Reading a minibinder's interface with an MliC family protein

The surface this binder covers lies on an MliC family protein from an unclassified Phenylobacterium. It combines a patch of beta strands, carrying a tryptophan and a lysine, with two neighbouring loops. A 77-residue helical minibinder meets it mainly through its second and third helices.

Target sequence: MRLLTLTLGLALCACASTPPLDRPAAVLHCENGETVEAGYAGNIAVVRYKNRRHEMRVAMSASGARYIGDGMQWWTKGFDQGTIAPLPPGETIATEGLVTCKAGPPPPGPTPDS

Starting binder: SSMTLKEIIEILRRIIKAMKDPEVRREAEEGLRFFQWLLERARARGEDGEEHKYPAAFAAFLKMADPRIEEAYRRLQ

Folding the sequences together gives this model.
Amino acid sequence: MRLLTLTLGLALCACASTPPLDRPAAVLHCENGETVEAGYAGNIAVVRYKNRRHEMRVAMSASGARYIGDGMQWWTKGFDQGTIAPLPPGETIATEGLVTCKAGPPPPGPTPDS
Amino acid sequence: SSMTLKEIIEILRRIIKAMKDPEVRREAEEGLRFFQWLLERARARGEDGEEHKYPAAFAAFLKMADPRIEEAYRRLQ
């Protein structure tokens, strides 16, 4: 059915769209100096990390909520902290490169102490 | 040195039994369910949960969890 091919093409063009979020996206500051911007819509998390946007789906978790997709894992506890990590293909859980991120004021920049 | 999934599950059962705070105990129970689910997945893939990557998954859980869960784990050592 030719209609299916047309709809697939339109879906690819929507890569810049953001679903209606359940709450405003949060900015979290990571222990490696990076930031995570995380927005949530139902079972979806949209995470911006290292200048890349990742769309992730909820997965089985222990504590909090765990989202996986696009080669990444975002594992949260509430809305004020989480860990971000790469998730290699075929892996169930990320166990390497875990970086903790927390909401709150950004850490001080390279400002010399006086 | 390496812990199996079965050992992680047994450790979590002991932590739950000893945990007084009901919210922290609930978090340990969520951990137990997660590692049981990992064991089911490992068995479905022809694995028996003996791979060394699962101790790292347990460490990741402890990093996310209330610190009293890790404290209880240390007391069991």

Every structure and binding outcome here comes from computer prediction, with nothing measured in the lab. Each variant edits the best design so far and is compared with it. Edited positions always belong to the binder.

1. Q: A18E/R43E puts glutamates in helices 1 and 2, where neither old residue keeps contact with the target. Where does it land relative to the starting design? A: Far above it in predicted binding, so both edits carry forward. Neither glutamate touches the target, but binder F34 now reaches target R66, and binder K53 reaches target T95. The effect is probably indirect, perhaps through overall charge or how the helices settle.

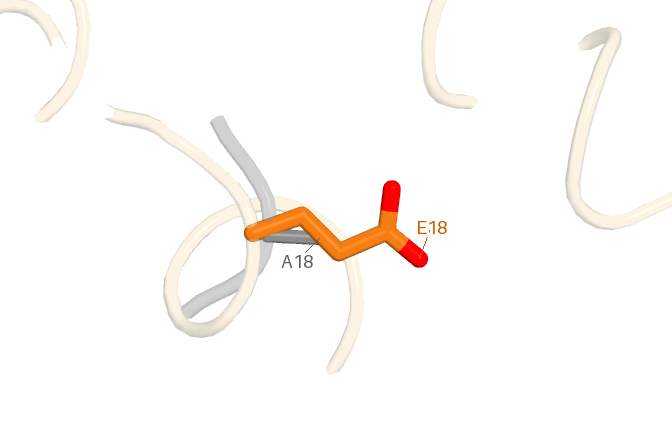
A18E, with no target residue near enough to draw; close-ups show old side chains in gray, new ones in orange and target residues in blue. Throughout, dashed lines are the polar contacts of just the one model drawn; the text goes by what most predictions agree on, which may be fewer bonds.

2. Q: I8 in helix 1 is clear of the target, while loop residue E47 sits near the like charge of target E91. Would I8A/E47G likely compromise the binder's hold? A: Yes, severely, the prediction says. Neither new residue contacts the target. Binder E50 now approaches target E91, and binder F34 and L38 lose target R66 and I93 respectively. Shortening the isoleucine may weaken the binder's own packing.

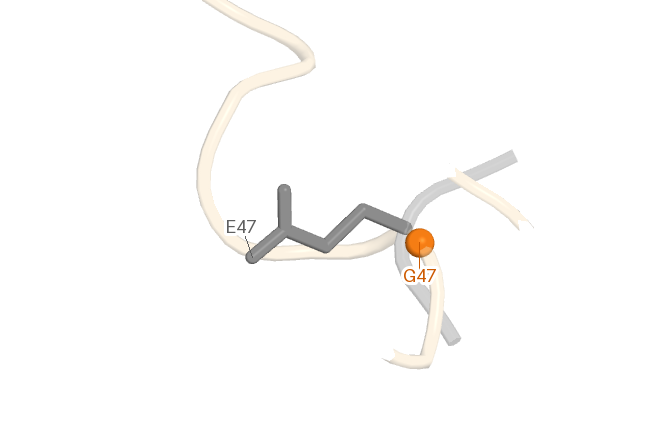
E47G, with the old binder laid onto the new pose and no target residue near enough to draw.

3. Q: Loop residue K53 forms a salt bridge with target E91 and leans on T95, while F61 in helix 3 covers target A62 and S63. Tighter or looser after K53R/F61Y? A: Much looser, as modelled. Arginine keeps both of lysine's partners, but tyrosine keeps only A62, and binder R45 loses its hydrogen bond to target G90. A bulkier cation or an added hydroxyl may fit poorly here.

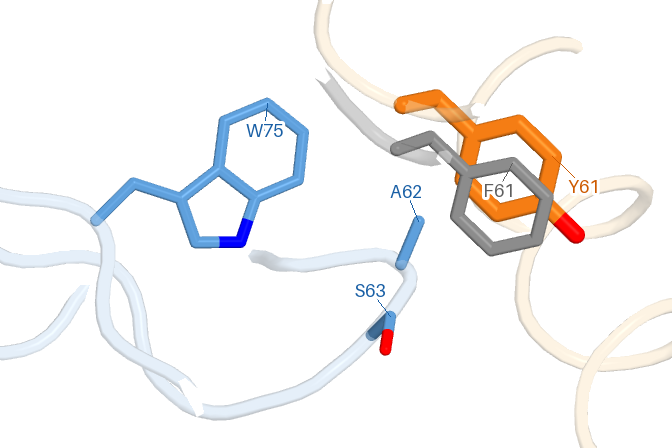
F61Y beside target A62, S63 and W75.

4. Q: E27 in helix 2 hydrogen-bonds to target S63, and K53 pairs with target E91. Where does E27D/K53M land relative to the best design so far? A: Far below it in the prediction, with no reliable placement on the target. Aspartate has a shorter reach and methionine cannot form a salt bridge, so two polar links may fail together.

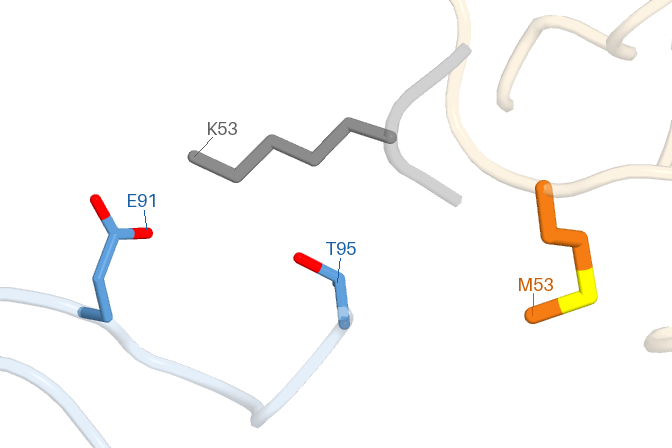
K53M near target E91 and T95, with the variant laid onto the earlier design's pose.

5. Q: In helix 2, G31 grazes target A62, and R45 binds the target's G90 backbone and E91 carboxylate. Would G31S/R45Q likely weaken the hold? A: Yes, the computed hold is far weaker. Serine settles against A62, but glutamine makes no lasting contact. Losing the long, positive arginine beside an acidic loop is a plausible cause, though serine could also crowd the fit.

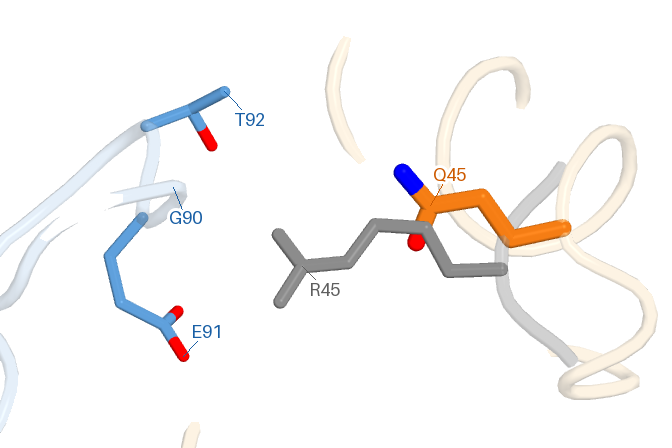
R45Q beside target G90, E91 and T92.

6. Q: R45Y/A65Y replaces that same arginine and an alanine just past helix 3 that brushes target S63 and K77. Tighter or looser? A: Predicted to be far looser, and the binder's position becomes uncertain. One tyrosine removes the charge facing target E91, while the other may need more room than alanine's site offers.

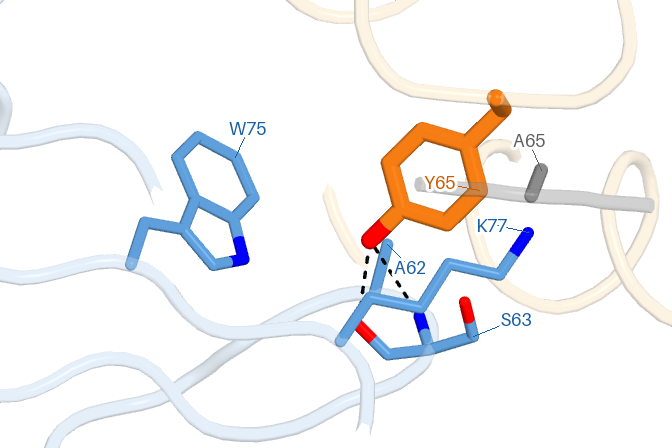
A65Y among target A62, S63, W75 and K77.

7. Q: L38 in helix 2 rests on target T92 and I93, and A65 lies at the edge of target S63 and K77. Where does L38F/A65M land? A: Below the best design so far in predicted binding. Phenylalanine keeps leucine's partners and methionine meets S63, but binder E27 loses its hydrogen bond to that serine. Binder F34 and K53 also lose target R66 and T95 respectively. The added bulk may nudge the helices out of place.

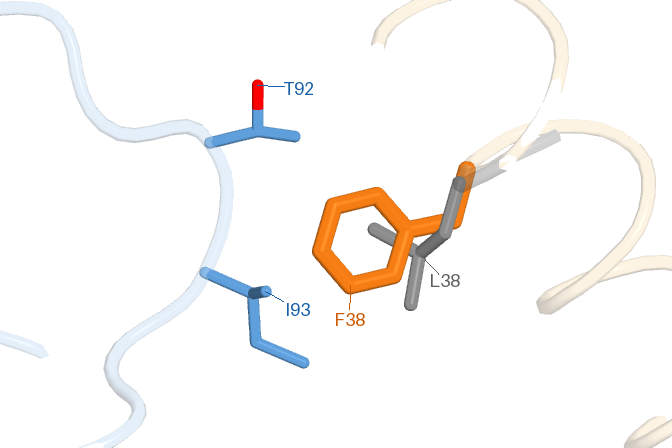
L38F against target T92 and I93.

8. Q: R41 in helix 2 lies against target T92, and A57 in helix 3 against target I93. Would R41Q/A57G likely compromise the hold? A: Yes, heavily, according to the model. Glutamine loses T92 and glycine only skims I93 and T95, although binder A60 picks up target L98. Both edits thin the packing along this loop, and glycine may also destabilize the helix.

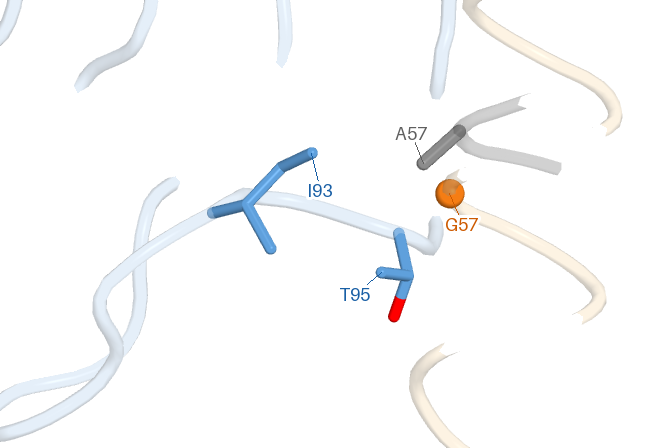
A57G beside target I93 and T95.

9. Q: L38F/K53E changes the leucine on target T92 and I93 along with the lysine paired with target E91. Tighter or looser? A: Far looser by prediction, without a dependable bound arrangement. Glutamate would turn an attraction to E91 into a repulsion, though the larger ring at position 38 may share responsibility.

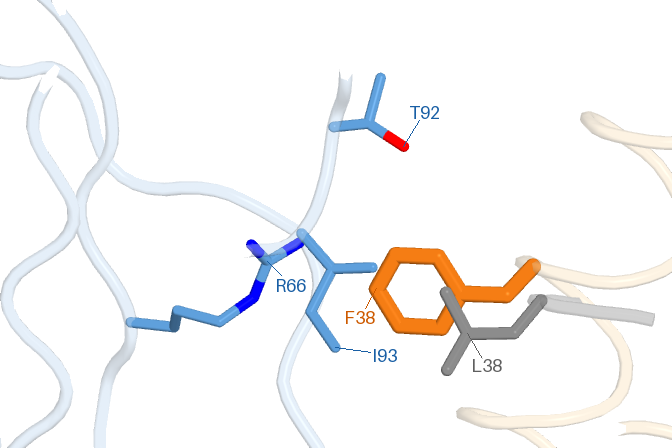
L38F near target R66, T92 and I93.

10. Q: F34 in helix 2 touches target M60, S61, A62, R66, W75 and I93, while F61 covers target A62 and S63. Where does F34Q/F61V land? A: Far below the best design so far, with the model unsure where the binder sits. Trading two aromatic rings for a polar amide and a short branched side chain probably hollows out the nonpolar centre of the interface.

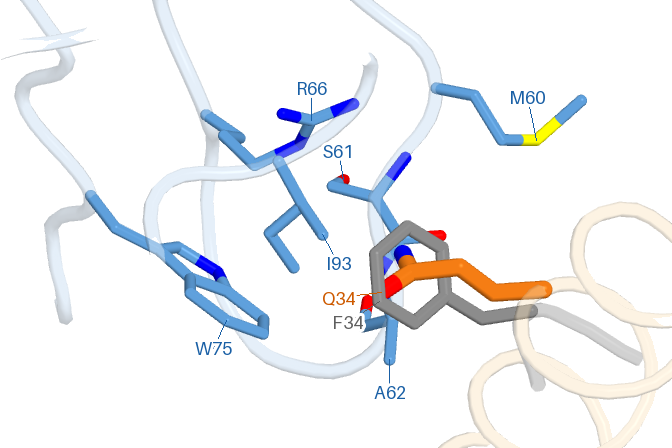
F34Q among target M60, S61, A62, R66, W75 and I93, with the variant laid onto the earlier design's pose.

11. Q: M64 in helix 3 lies across target W75, T76 and K77, with backbone hydrogen bonds to S63 and K77. K53 bridges to target E91. Would K53H/M64W likely loosen the hold? A: Yes, a large loss is predicted, and no convincing complex emerges. Histidine is shorter than lysine and mostly uncharged, and rigid tryptophan may not follow the strand as flexible methionine does.

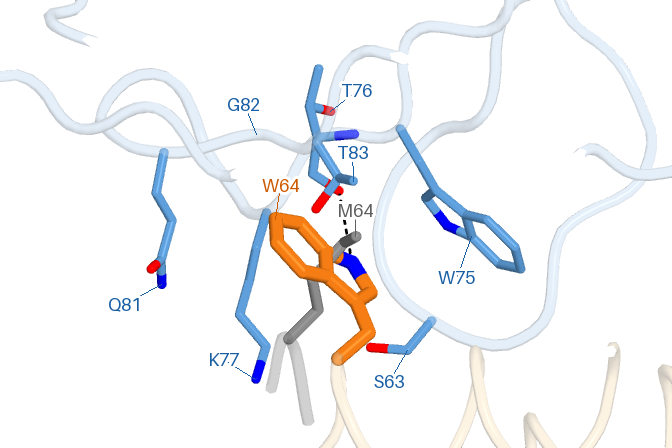
M64W near target S63, W75, T76, K77 and T83.

12. Q: E30 in helix 2 just reaches target A62, and A56 in helix 3 sits on target T95. Tighter or looser after E30N/A56K? A: Much looser in the model. Asparagine grazes target S61 and A62, while lysine keeps T95 and adds a salt bridge to target E96. These contacts don't explain the drop, but they show that an extra salt bridge guarantees nothing.

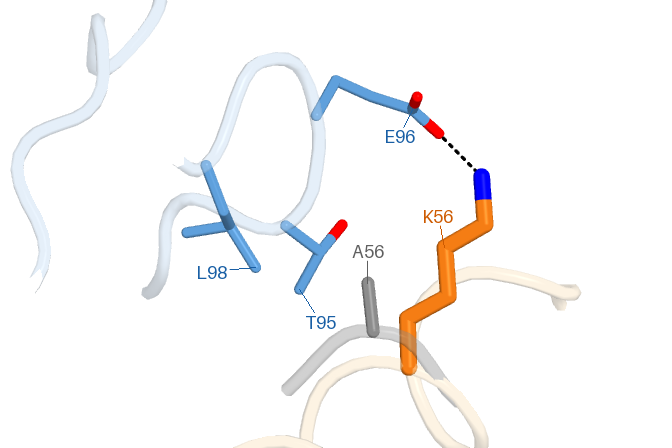
A56K beside target T95, E96 and L98.

13. Q: M64G/A65F replaces the methionine spanning target W75 to K77 and the lightly engaged alanine next to it. Where does it land? A: Far below the best design so far in computed binding. Glycine retains only a faint contact with K77, while phenylalanine meets target A62 and S63. The ring apparently cannot replace methionine's hold on the strand, and may bring crowding of its own.

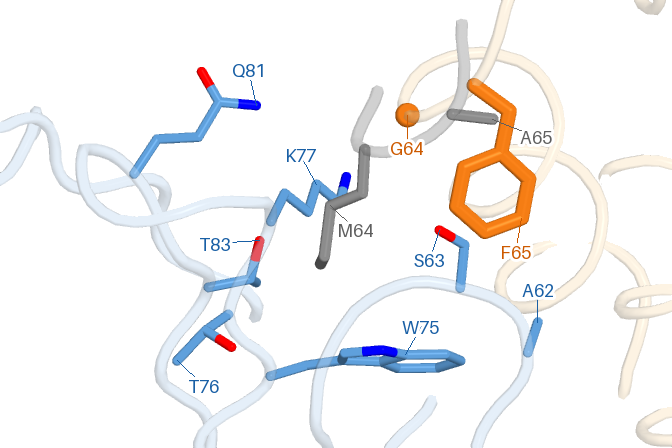
M64G/A65F near target A62, S63, W75, T76 and K77.

14. Q: E47 sits near the negative charge of target E91, and P55 in helix 3 has no regular target partner. Would E47G/P55E likely compromise the hold? A: Unlikely; the hold is predicted to tighten, and both edits carry forward. Neither new residue touches the target, but binder Y54, F61 and M64 gain contacts with target T95, W75 and S63 respectively, while binder A56 leaves T95. Less repulsion and a helix freed of proline may help it settle. E47G also appears in variant 2, so its partner edit seems to matter.

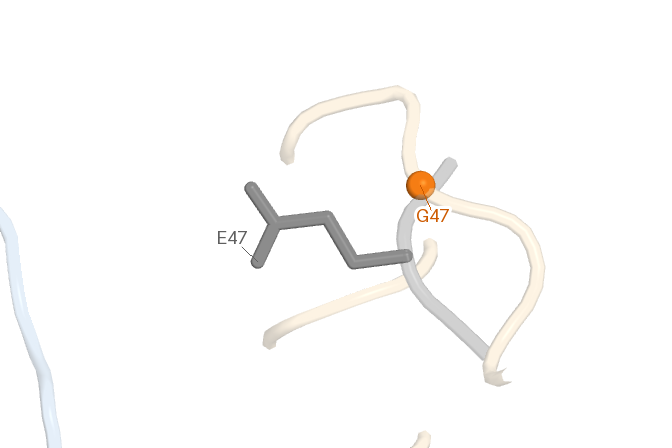
E47G, with no target residue close enough to show.

15. Q: M19 and H52 are loop residues with no lasting target contact. Tighter or looser after M19E/H52K? A: Tighter, the model predicts, and this pair is kept too. Both new residues also stay off the target, so contacts offer no explanation. Charged side chains may simply suit these loops better.

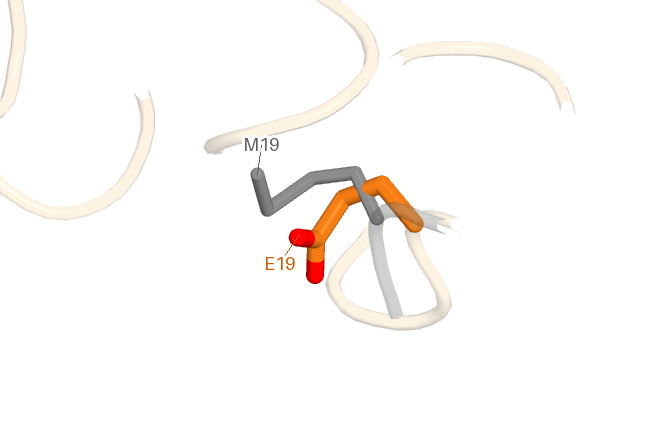
M19E, with no target residue within drawing range.

16. Q: F34 nestles among target M60, S61, A62, R66, W75 and I93, and K63 in helix 3 hydrogen-bonds to target T100. Where does F34Y/K63E land? A: Far below the best design so far, as computed. Tyrosine keeps every partner except R66, and position 63 swaps T100 for a backbone hydrogen bond with target Q81. Binder Y54 and A57 both lose target I93. A hydroxyl in this snug site, the charge reversal or both may shift the binder.

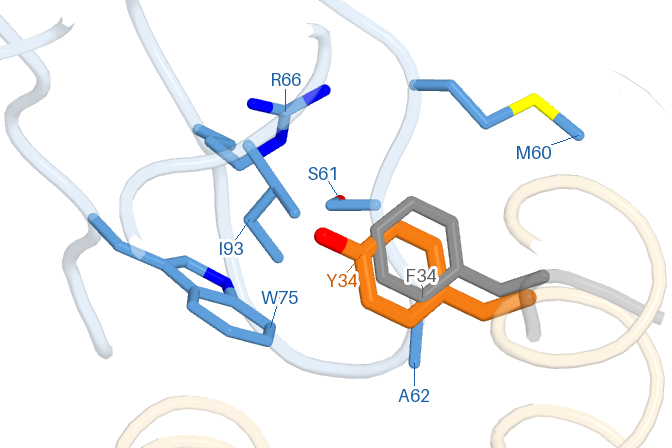
F34Y among target M60, S61, A62, R66, W75 and I93.

17. Q: A60 in helix 3 touches target W75, and A65 now has a backbone hydrogen bond with target K77. Would A60V/A65F likely weaken the hold? A: Yes, a weaker hold is expected. Valine adds target T83 and L98, and phenylalanine trades the K77 bond for contact with target A62 and S63. Binder E27 and K63 lose their hydrogen bonds, and binder A56 loses target L98. The bulkier pair seems to gain packing at the expense of polar links.

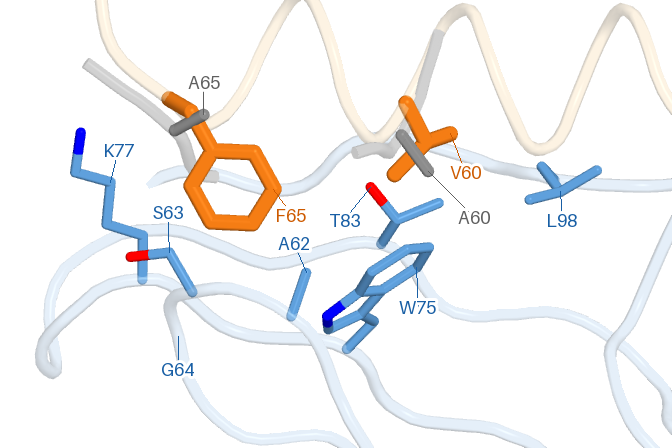
A60V/A65F near target A62, S63, W75, K77, T83 and L98.

The best design overall is variant 15, carrying A18E/M19E/R43E/E47G/H52K/P55E. Its predicted binding is far better than the starting design's, and its interface is modelled with confidence.

Final binder: SSMTLKEIIEILRRIIKEEKDPEVRREAEEGLRFFQWLLERAEARGGDGEEKKYEAAFAAFLKMADPRIEEAYRRLQ

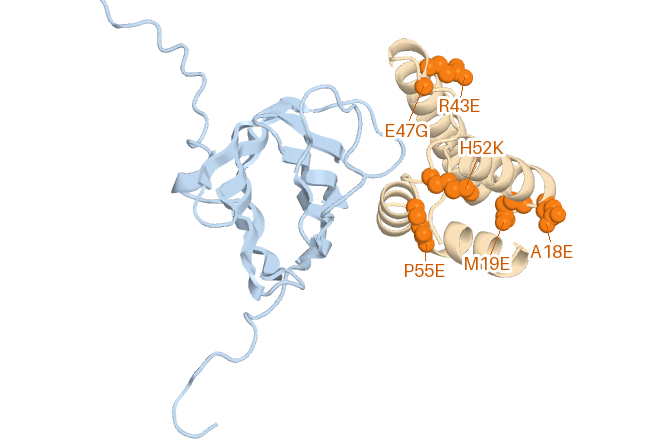
The final complex, with the target in pale blue, the binder in pale orange and side chains that differ from the start as orange spheres.

So what does this target want? Since edits came in pairs, no single one is isolated, but the predictions favor a close-fitting nonpolar centre. Binder F34 and F61 supply plain aromatic rings against target A62 and W75, and flexible M64 follows the strand from W75 to K77. Binder W37, L38, R41, Y54 and A57 cover the target's T92 and I93 between them. Around that centre, the predictions favor long, charged side chains: R45 and K53 facing target E91, E27 reaching target S63, and K63 reaching target T100.

They also favor keeping alanine at binder positions 56, 57, 60 and 65; every variant that enlarges position 65 fares worse. Changes to avoid include removing or adding hydroxyls to the central rings, enlarging L38, shrinking or bulking up M64, and replacing K53, even with arginine. All the predicted gains come from positions that make no close, steady bond or packing contact with the target, mostly by placing charged residues there while leaving the binding face intact.